The starting design was an antibody Fv directed at an SLH domain-containing protein from a Chloroflexota bacterium.

Target: MSRSVALGAILPPLTGTIFSPYAGITRVDMAYYMARAYAVATGSEAAISSGPPEGWEDISLLTQQQQDDVNRICGLGVTNGATSTTFSPYLDVSKEHMSLFLARLMRSTGN

Starting design: VH: QVQLVQSGAEVKKPGSSVKVSCKASGYTFTILIVHWVRQAPGQGLEWIGYIDRSEGKIEYNQKFKDKATITADESTNTAYMELSSLRSEDTAVYYCARIGIKSSYWGQGTLVTVSS VL: DIQMTQSPSTLSASVGDRVTITCSASSSEIYPHWYQQKPGKAPKLLIYTTSRLASGVPARFSGSGSGTEFTLTISSLQPDDFATYYCHQISENSVTFGQGTKVEVK

The Fv sat mainly on a target loop running from Ser50 to Leu61, with CDR-H3 doing much of the work. VH Arg98 formed a salt bridge with target Glu57, VH Ser103 and Tyr105 hydrogen-bonded to Glu54, and VH Lys102 reached the backbone of Ser50. Target Leu61 lay among VH Ile33, Tyr50 and Asp52 and VL Ile90. Numbering is sequential along each chain, with no antibody scheme applied.

Nothing here was measured: every structure and every verdict on binding came from a computed prediction.

The first step changed VH tyrosine 50 to lysine and VH isoleucine 99 to tyrosine. Against the target, this form was predicted to perform far worse than the running best, at that point the starting design. Tyr50 had rested against target Leu61, and the backbone of Ile99 had hydrogen-bonded to Ser60. The variant had no reliable pose, so its contacts were unknown. A charge beside leucine may have been costly, but the two swaps could not be separated.

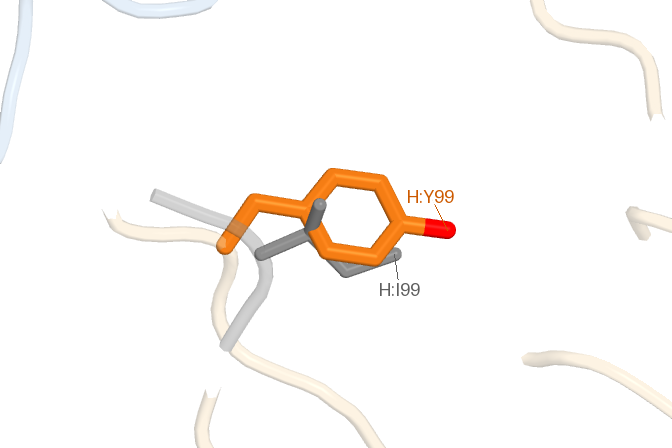
VH isoleucine 99 to tyrosine, overlaid on the earlier pose, with the old side chain gray, the new one orange, and no target residue (blue in these close-ups) near enough to draw. Each close-up shows one of several predicted models, with close polar atoms joined by dashes; the description keeps to bonds found in a majority of the models.

Next came VL serine 91 to glycine. The predicted outcome was a large loss of binding. This CDR-L3 serine had only grazed target Leu61, too little to explain the result, and the variant could not be placed with confidence. Glycine may have loosened the loop carrying VL Ile90.

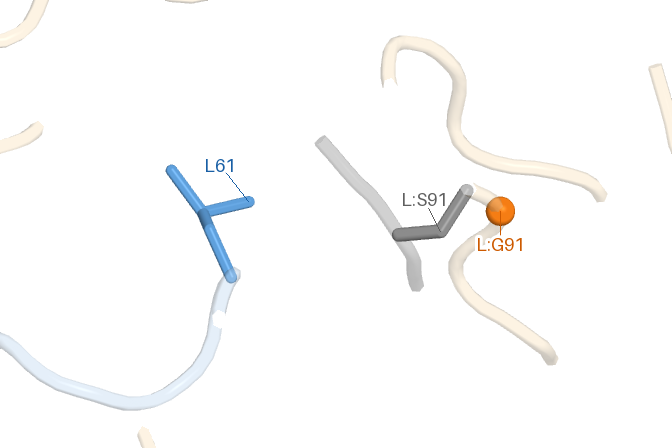
VL serine 91 to glycine near target Leu61, overlaid on the earlier pose.

With VH lysine 102 changed to asparagine, the Fv was predicted to bind less tightly than the running best. Lysine had hydrogen-bonded to the backbone of target Ser50 while lying along Glu54 and Gly55. No dependable pose emerged for asparagine, which can also donate hydrogen bonds but probably lacked the reach or the charge.

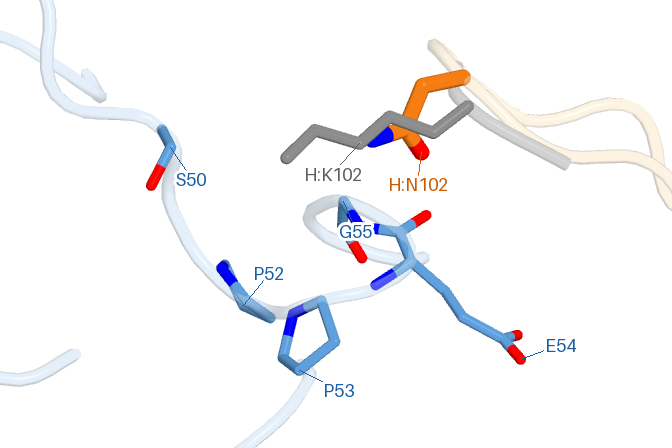
VH lysine 102 to asparagine, overlaid on the earlier pose beside target Ser50, Glu54 and Gly55.

The binder bearing VH lysine 102 to valine was expected to engage the target less tightly than the running best did. Its placement was uncertain too. Valine is short and nonpolar, so it could neither replace the bond to target Ser50 nor complement the acidic Glu54.

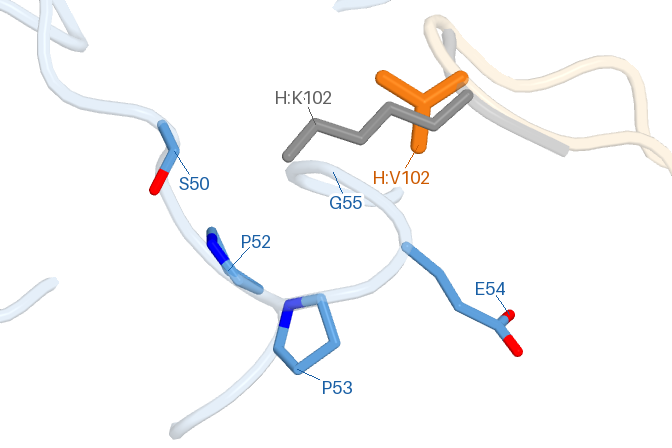
VH lysine 102 to valine, overlaid on the earlier pose along target Ser50 and Pro52 to Gly55.

Another step combined VH arginine 98 to phenylalanine with VH glycine 100 to phenylalanine. This form performed far worse than the running best in the prediction. Arg98 had paired with target Glu57, and Gly100 had just brushed Ser60. With no trustworthy pose to inspect, the lost charge pair and crowding by the new rings were both plausible causes.

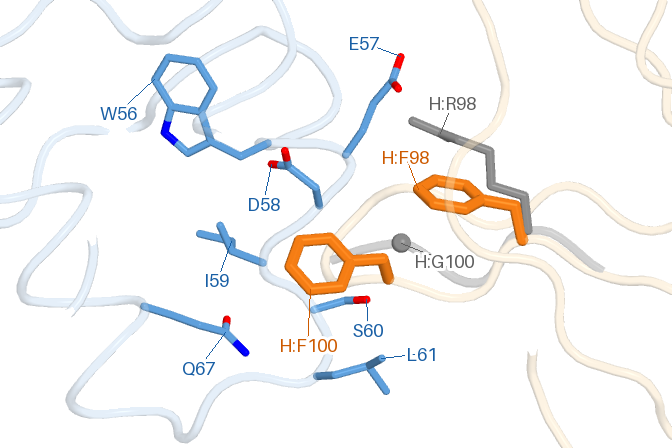
VH arginine 98 and glycine 100, each to phenylalanine, overlaid on the earlier pose by target Trp56 to Leu61.

The computed outcome of VH isoleucine 101 to leucine was a loss of binding. Isoleucine had nestled against target Ile59 and Ser60, whereas the leucine variant found no convincing pose. The two are equal in size and similarly hydrophobic, which suggested that shape mattered: isoleucine branches at the beta carbon, next to the backbone, and leucine one carbon farther out.

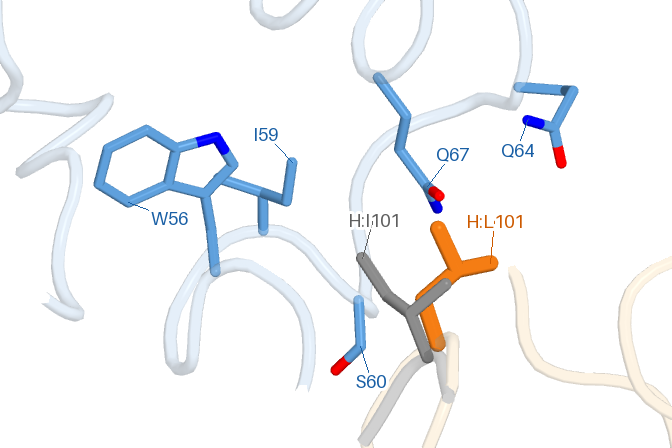
VH isoleucine 101 to leucine, overlaid on the earlier pose near target Trp56, Ile59 and Ser60.

A variant carrying VH aspartate 52 to leucine and VH lysine 102 to tyrosine was predicted to bind far less tightly than the running best. Asp52 had touched target Leu61, for which leucine might seem a natural partner, but the pair also removed the lysine that bonded to Ser50. The pose was unresolved, and neither swap could be judged alone.

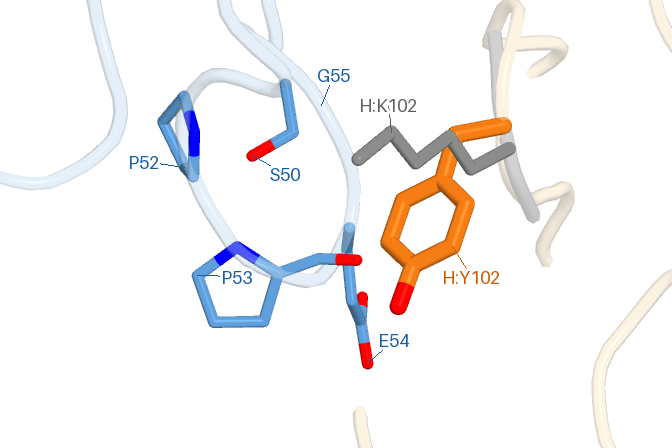
VH lysine 102 to tyrosine, overlaid on the earlier pose beside target Ser50, Glu54 and Gly55.

The binder bearing VH leucine 32 to methionine and VH serine 54 to tyrosine was modelled as engaging the target far less tightly than the running best did. Leu32 had leaned on target Asp58, while Ser54 had skimmed Asp58 and Tyr90. A tyrosine may have been too bulky for that edge, though the uncertain pose left either swap open to blame.

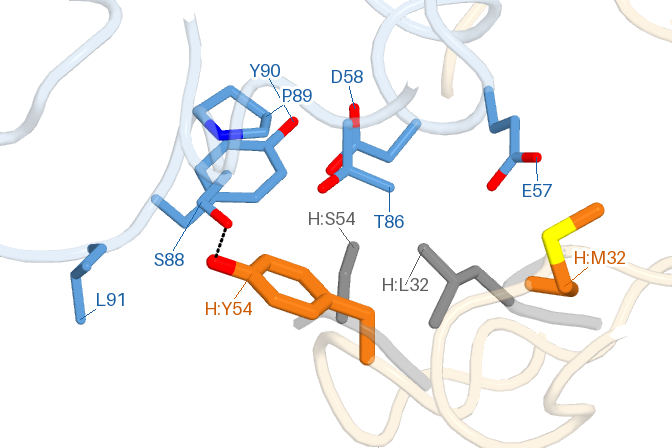
VH leucine 32 to methionine and serine 54 to tyrosine, with target Glu57, Asp58, Thr86 and Tyr90.

VH lysine 102 to tyrosine then returned, alongside VH serine 103 to alanine. Against the target, this form was predicted to perform far worse than the running best. It gave up both the lysine that bonded to target Ser50 and the hydroxyl that bonded to Glu54, and had no credible pose. These polar links probably helped anchor CDR-H3, although their separate shares were unknown.

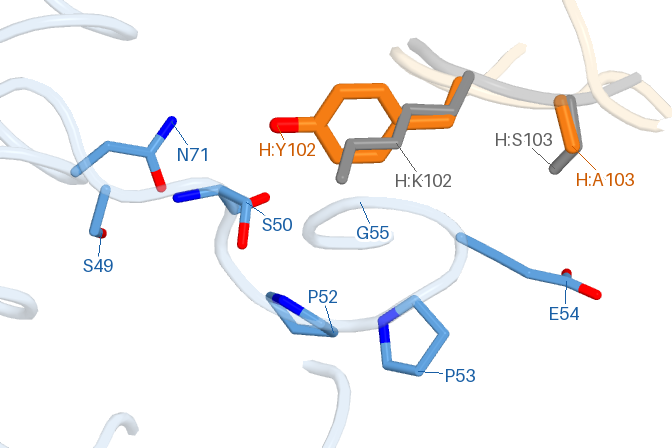
VH lysine 102 to tyrosine and serine 103 to alanine, overlaid on the earlier pose by target Ser50 and Glu54.

The predicted outcome of VH valine 34 to alanine was a large loss of binding. Valine had made no lasting contact with the target, and the variant could not be reliably placed, so contacts offered no explanation. The smaller side chain may have weakened the support beneath CDR-H1.

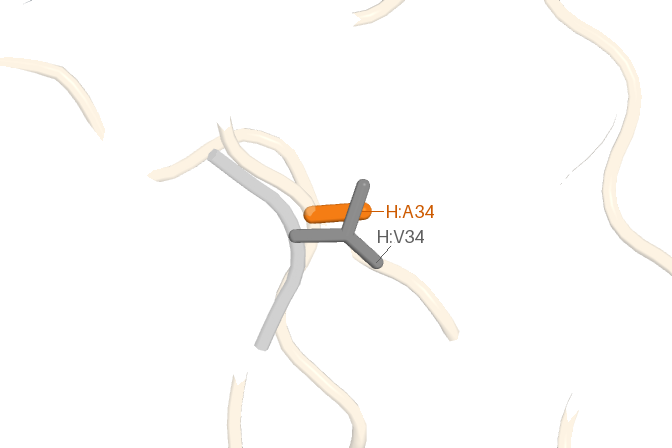
VH valine 34 to alanine, with no target residue close enough to draw.

With VH arginine 98 changed to histidine, the Fv was expected to bind less tightly than the running best. Its pose remained in doubt. Histidine is shorter than arginine and mostly uncharged at neutral pH, so it probably could not maintain the salt bridge to target Glu57.

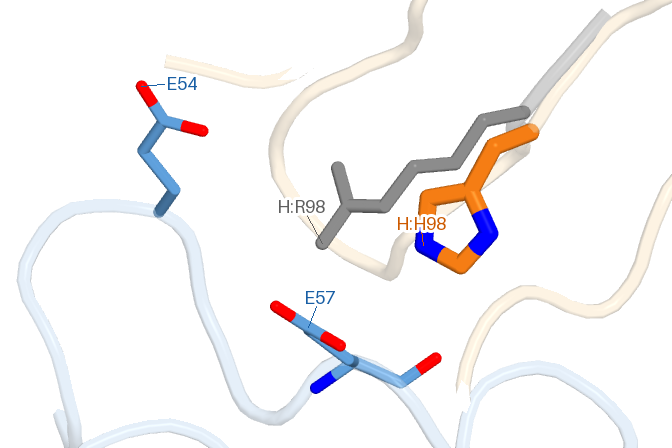
VH arginine 98 to histidine, overlaid on the earlier pose near target Glu54 and Glu57.

The binder bearing VH lysine 102 to serine was predicted to engage the target less tightly than the running best did, again without a settled pose. Serine joined asparagine and valine in falling short here. Polarity alone seemed insufficient: reaching target Ser50 past Glu54 apparently called for a long, positively charged side chain.

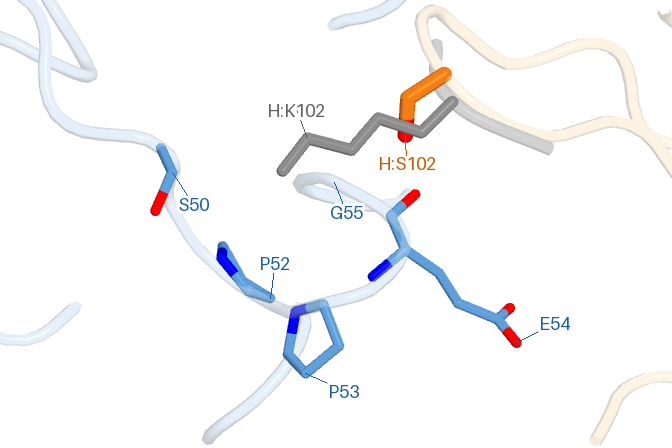
VH lysine 102 to serine, overlaid on the earlier pose beside target Ser50, Glu54 and Gly55.

The VH serine 103 to glycine form performed far worse than the running best in the prediction. The swap removed the hydroxyl that had bonded to target Glu54, and no firm pose remained. The alanine variant had also lacked that hydroxyl, pointing to a shared cause, though glycine may have made the loop floppier as well.

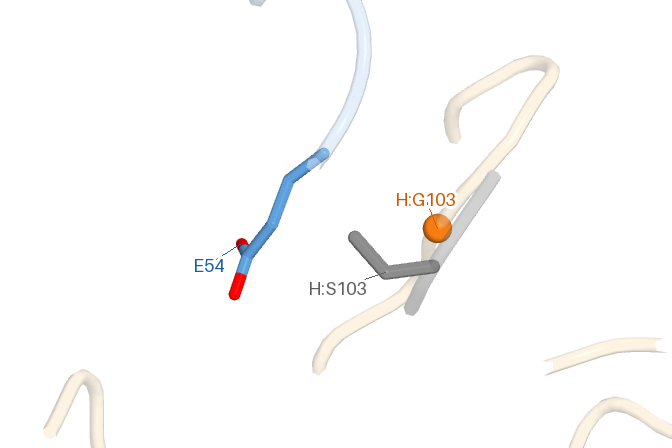
VH serine 103 to glycine, overlaid on the earlier pose next to target Glu54.

The computed outcome of VH glycine 100 to tyrosine was a loss of binding. Glycine had made only glancing contact with target Ser60, and tyrosine yielded no dependable pose. Together with the earlier phenylalanine variant, this suggested too little room for an aromatic ring.

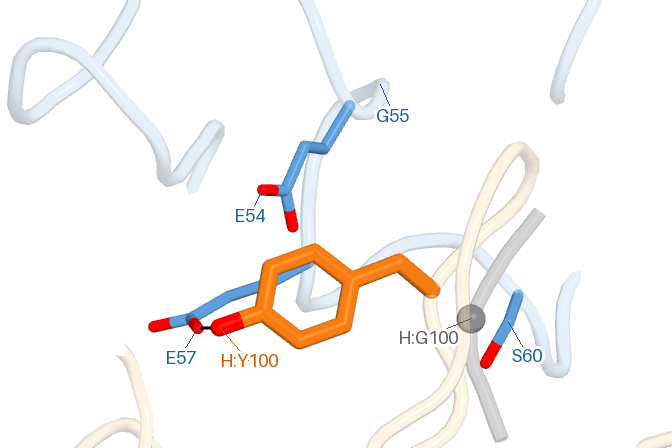
VH glycine 100 to tyrosine among target Glu54, Gly55, Glu57 and Ser60.

With VH isoleucine 101 changed to threonine, the Fv was predicted to bind more tightly, and it became the running best. Threonine kept the contacts with target Ile59 and Ser60, while nearby VH Ser103 gained a hydrogen bond to the backbone of Glu54. Unlike leucine, threonine preserves the beta branch. Its smaller, more polar side chain may have let CDR-H3 settle better against the target loop.

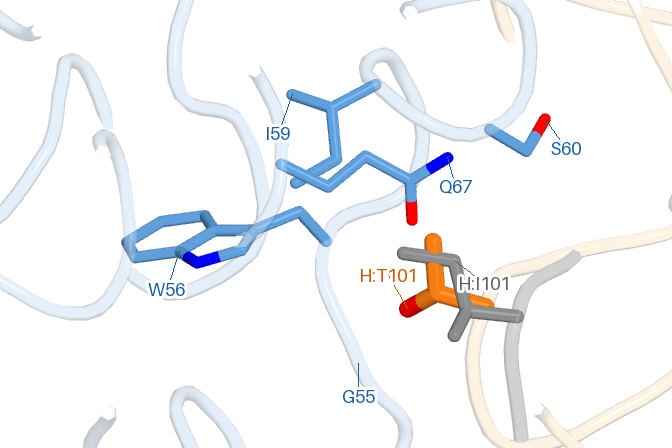
VH isoleucine 101 to threonine with target Trp56, Ile59 and Ser60.

On that background, the binder bearing VH glycine 100 to serine was expected to engage the target more tightly than the running best did, and the swap was kept. Where glycine had merely brushed target Ser60, serine hydrogen-bonded to the backbone of Glu54. It seemed small enough to fit where the rings had not, while offering a polar partner to exposed backbone.

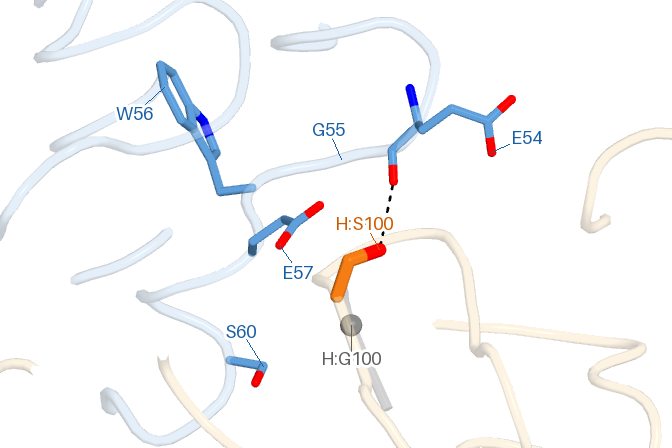
VH glycine 100 to serine with target Glu54 to Glu57 and Ser60.

VH leucine 32 to glutamine and VH serine 104 to alanine were then added together. This form was predicted to perform better than the running best, and both swaps were carried forward. Leu32 had by then been touching target Asp58 and Thr86; glutamine kept those contacts and extended to Glu57. VH Asp52 also regained its contact with Leu61, while position 104 had no steady contact before or after. An amide plausibly suited this acidic patch, but neither swap was tested alone.

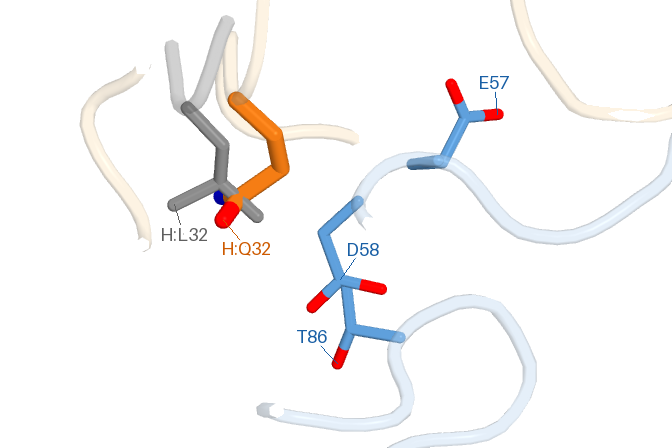
VH leucine 32 to glutamine with target Glu57, Asp58 and Thr86.

That variant was the best overall, with a confidently modelled interface and far better predicted binding than the start. It carried VH Gln32, Ser100, Thr101 and Ala104, with VL unchanged.

Final design: VH: QVQLVQSGAEVKKPGSSVKVSCKASGYTFTIQIVHWVRQAPGQGLEWIGYIDRSEGKIEYNQKFKDKATITADESTNTAYMELSSLRSEDTAVYYCARISTKSAYWGQGTLVTVSS VL: DIQMTQSPSTLSASVGDRVTITCSASSSEIYPHWYQQKPGKAPKLLIYTTSRLASGVPARFSGSGSGTEFTLTISSLQPDDFATYYCHQISENSVTFGQGTKVEVK

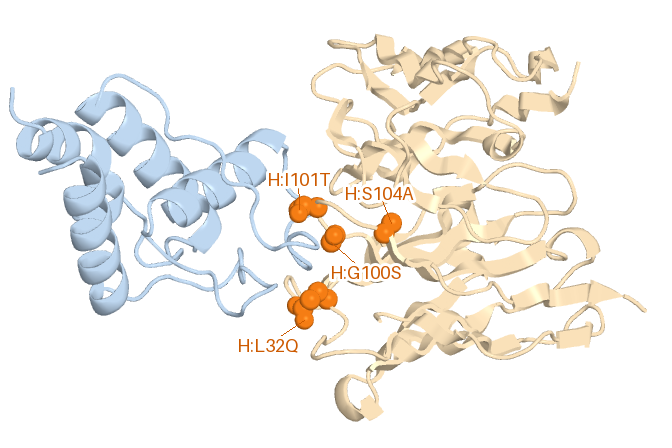
The final complex, with the target pale blue, the binder pale orange and the changed side chains as orange spheres.

For this target, the predictions favored a CDR-H3 that met the acidic loop with positive charge and compact polar side chains. VH Arg98 supplied the salt bridge to target Glu57, and the long VH Lys102 ultimately reached the backbones of both Ser50 and Pro52. Serines at VH 100 and 103 bonded to the Glu54 backbone, with VH Tyr105 also holding that residue. VH 101 preferred beta-branched threonine, which in the final model lay against target Ile59 and Ser60 and hydrogen-bonded to the Trp56 backbone. Around this core, VH Ile33, Tyr50 and Asp52 and VL Ile90 surrounded target Leu61, and glutamine at VH 32 was compatible with the acidic edge.

The predictions argued against shortening or neutralizing VH Arg98 and Lys102, placing a ring at VH 100 or leucine at VH 101, and removing the hydroxyl of VH Ser103. They also favored keeping VH Val34 and VL Ser91, which made little or no contact with the target but may have held the binding loops in shape.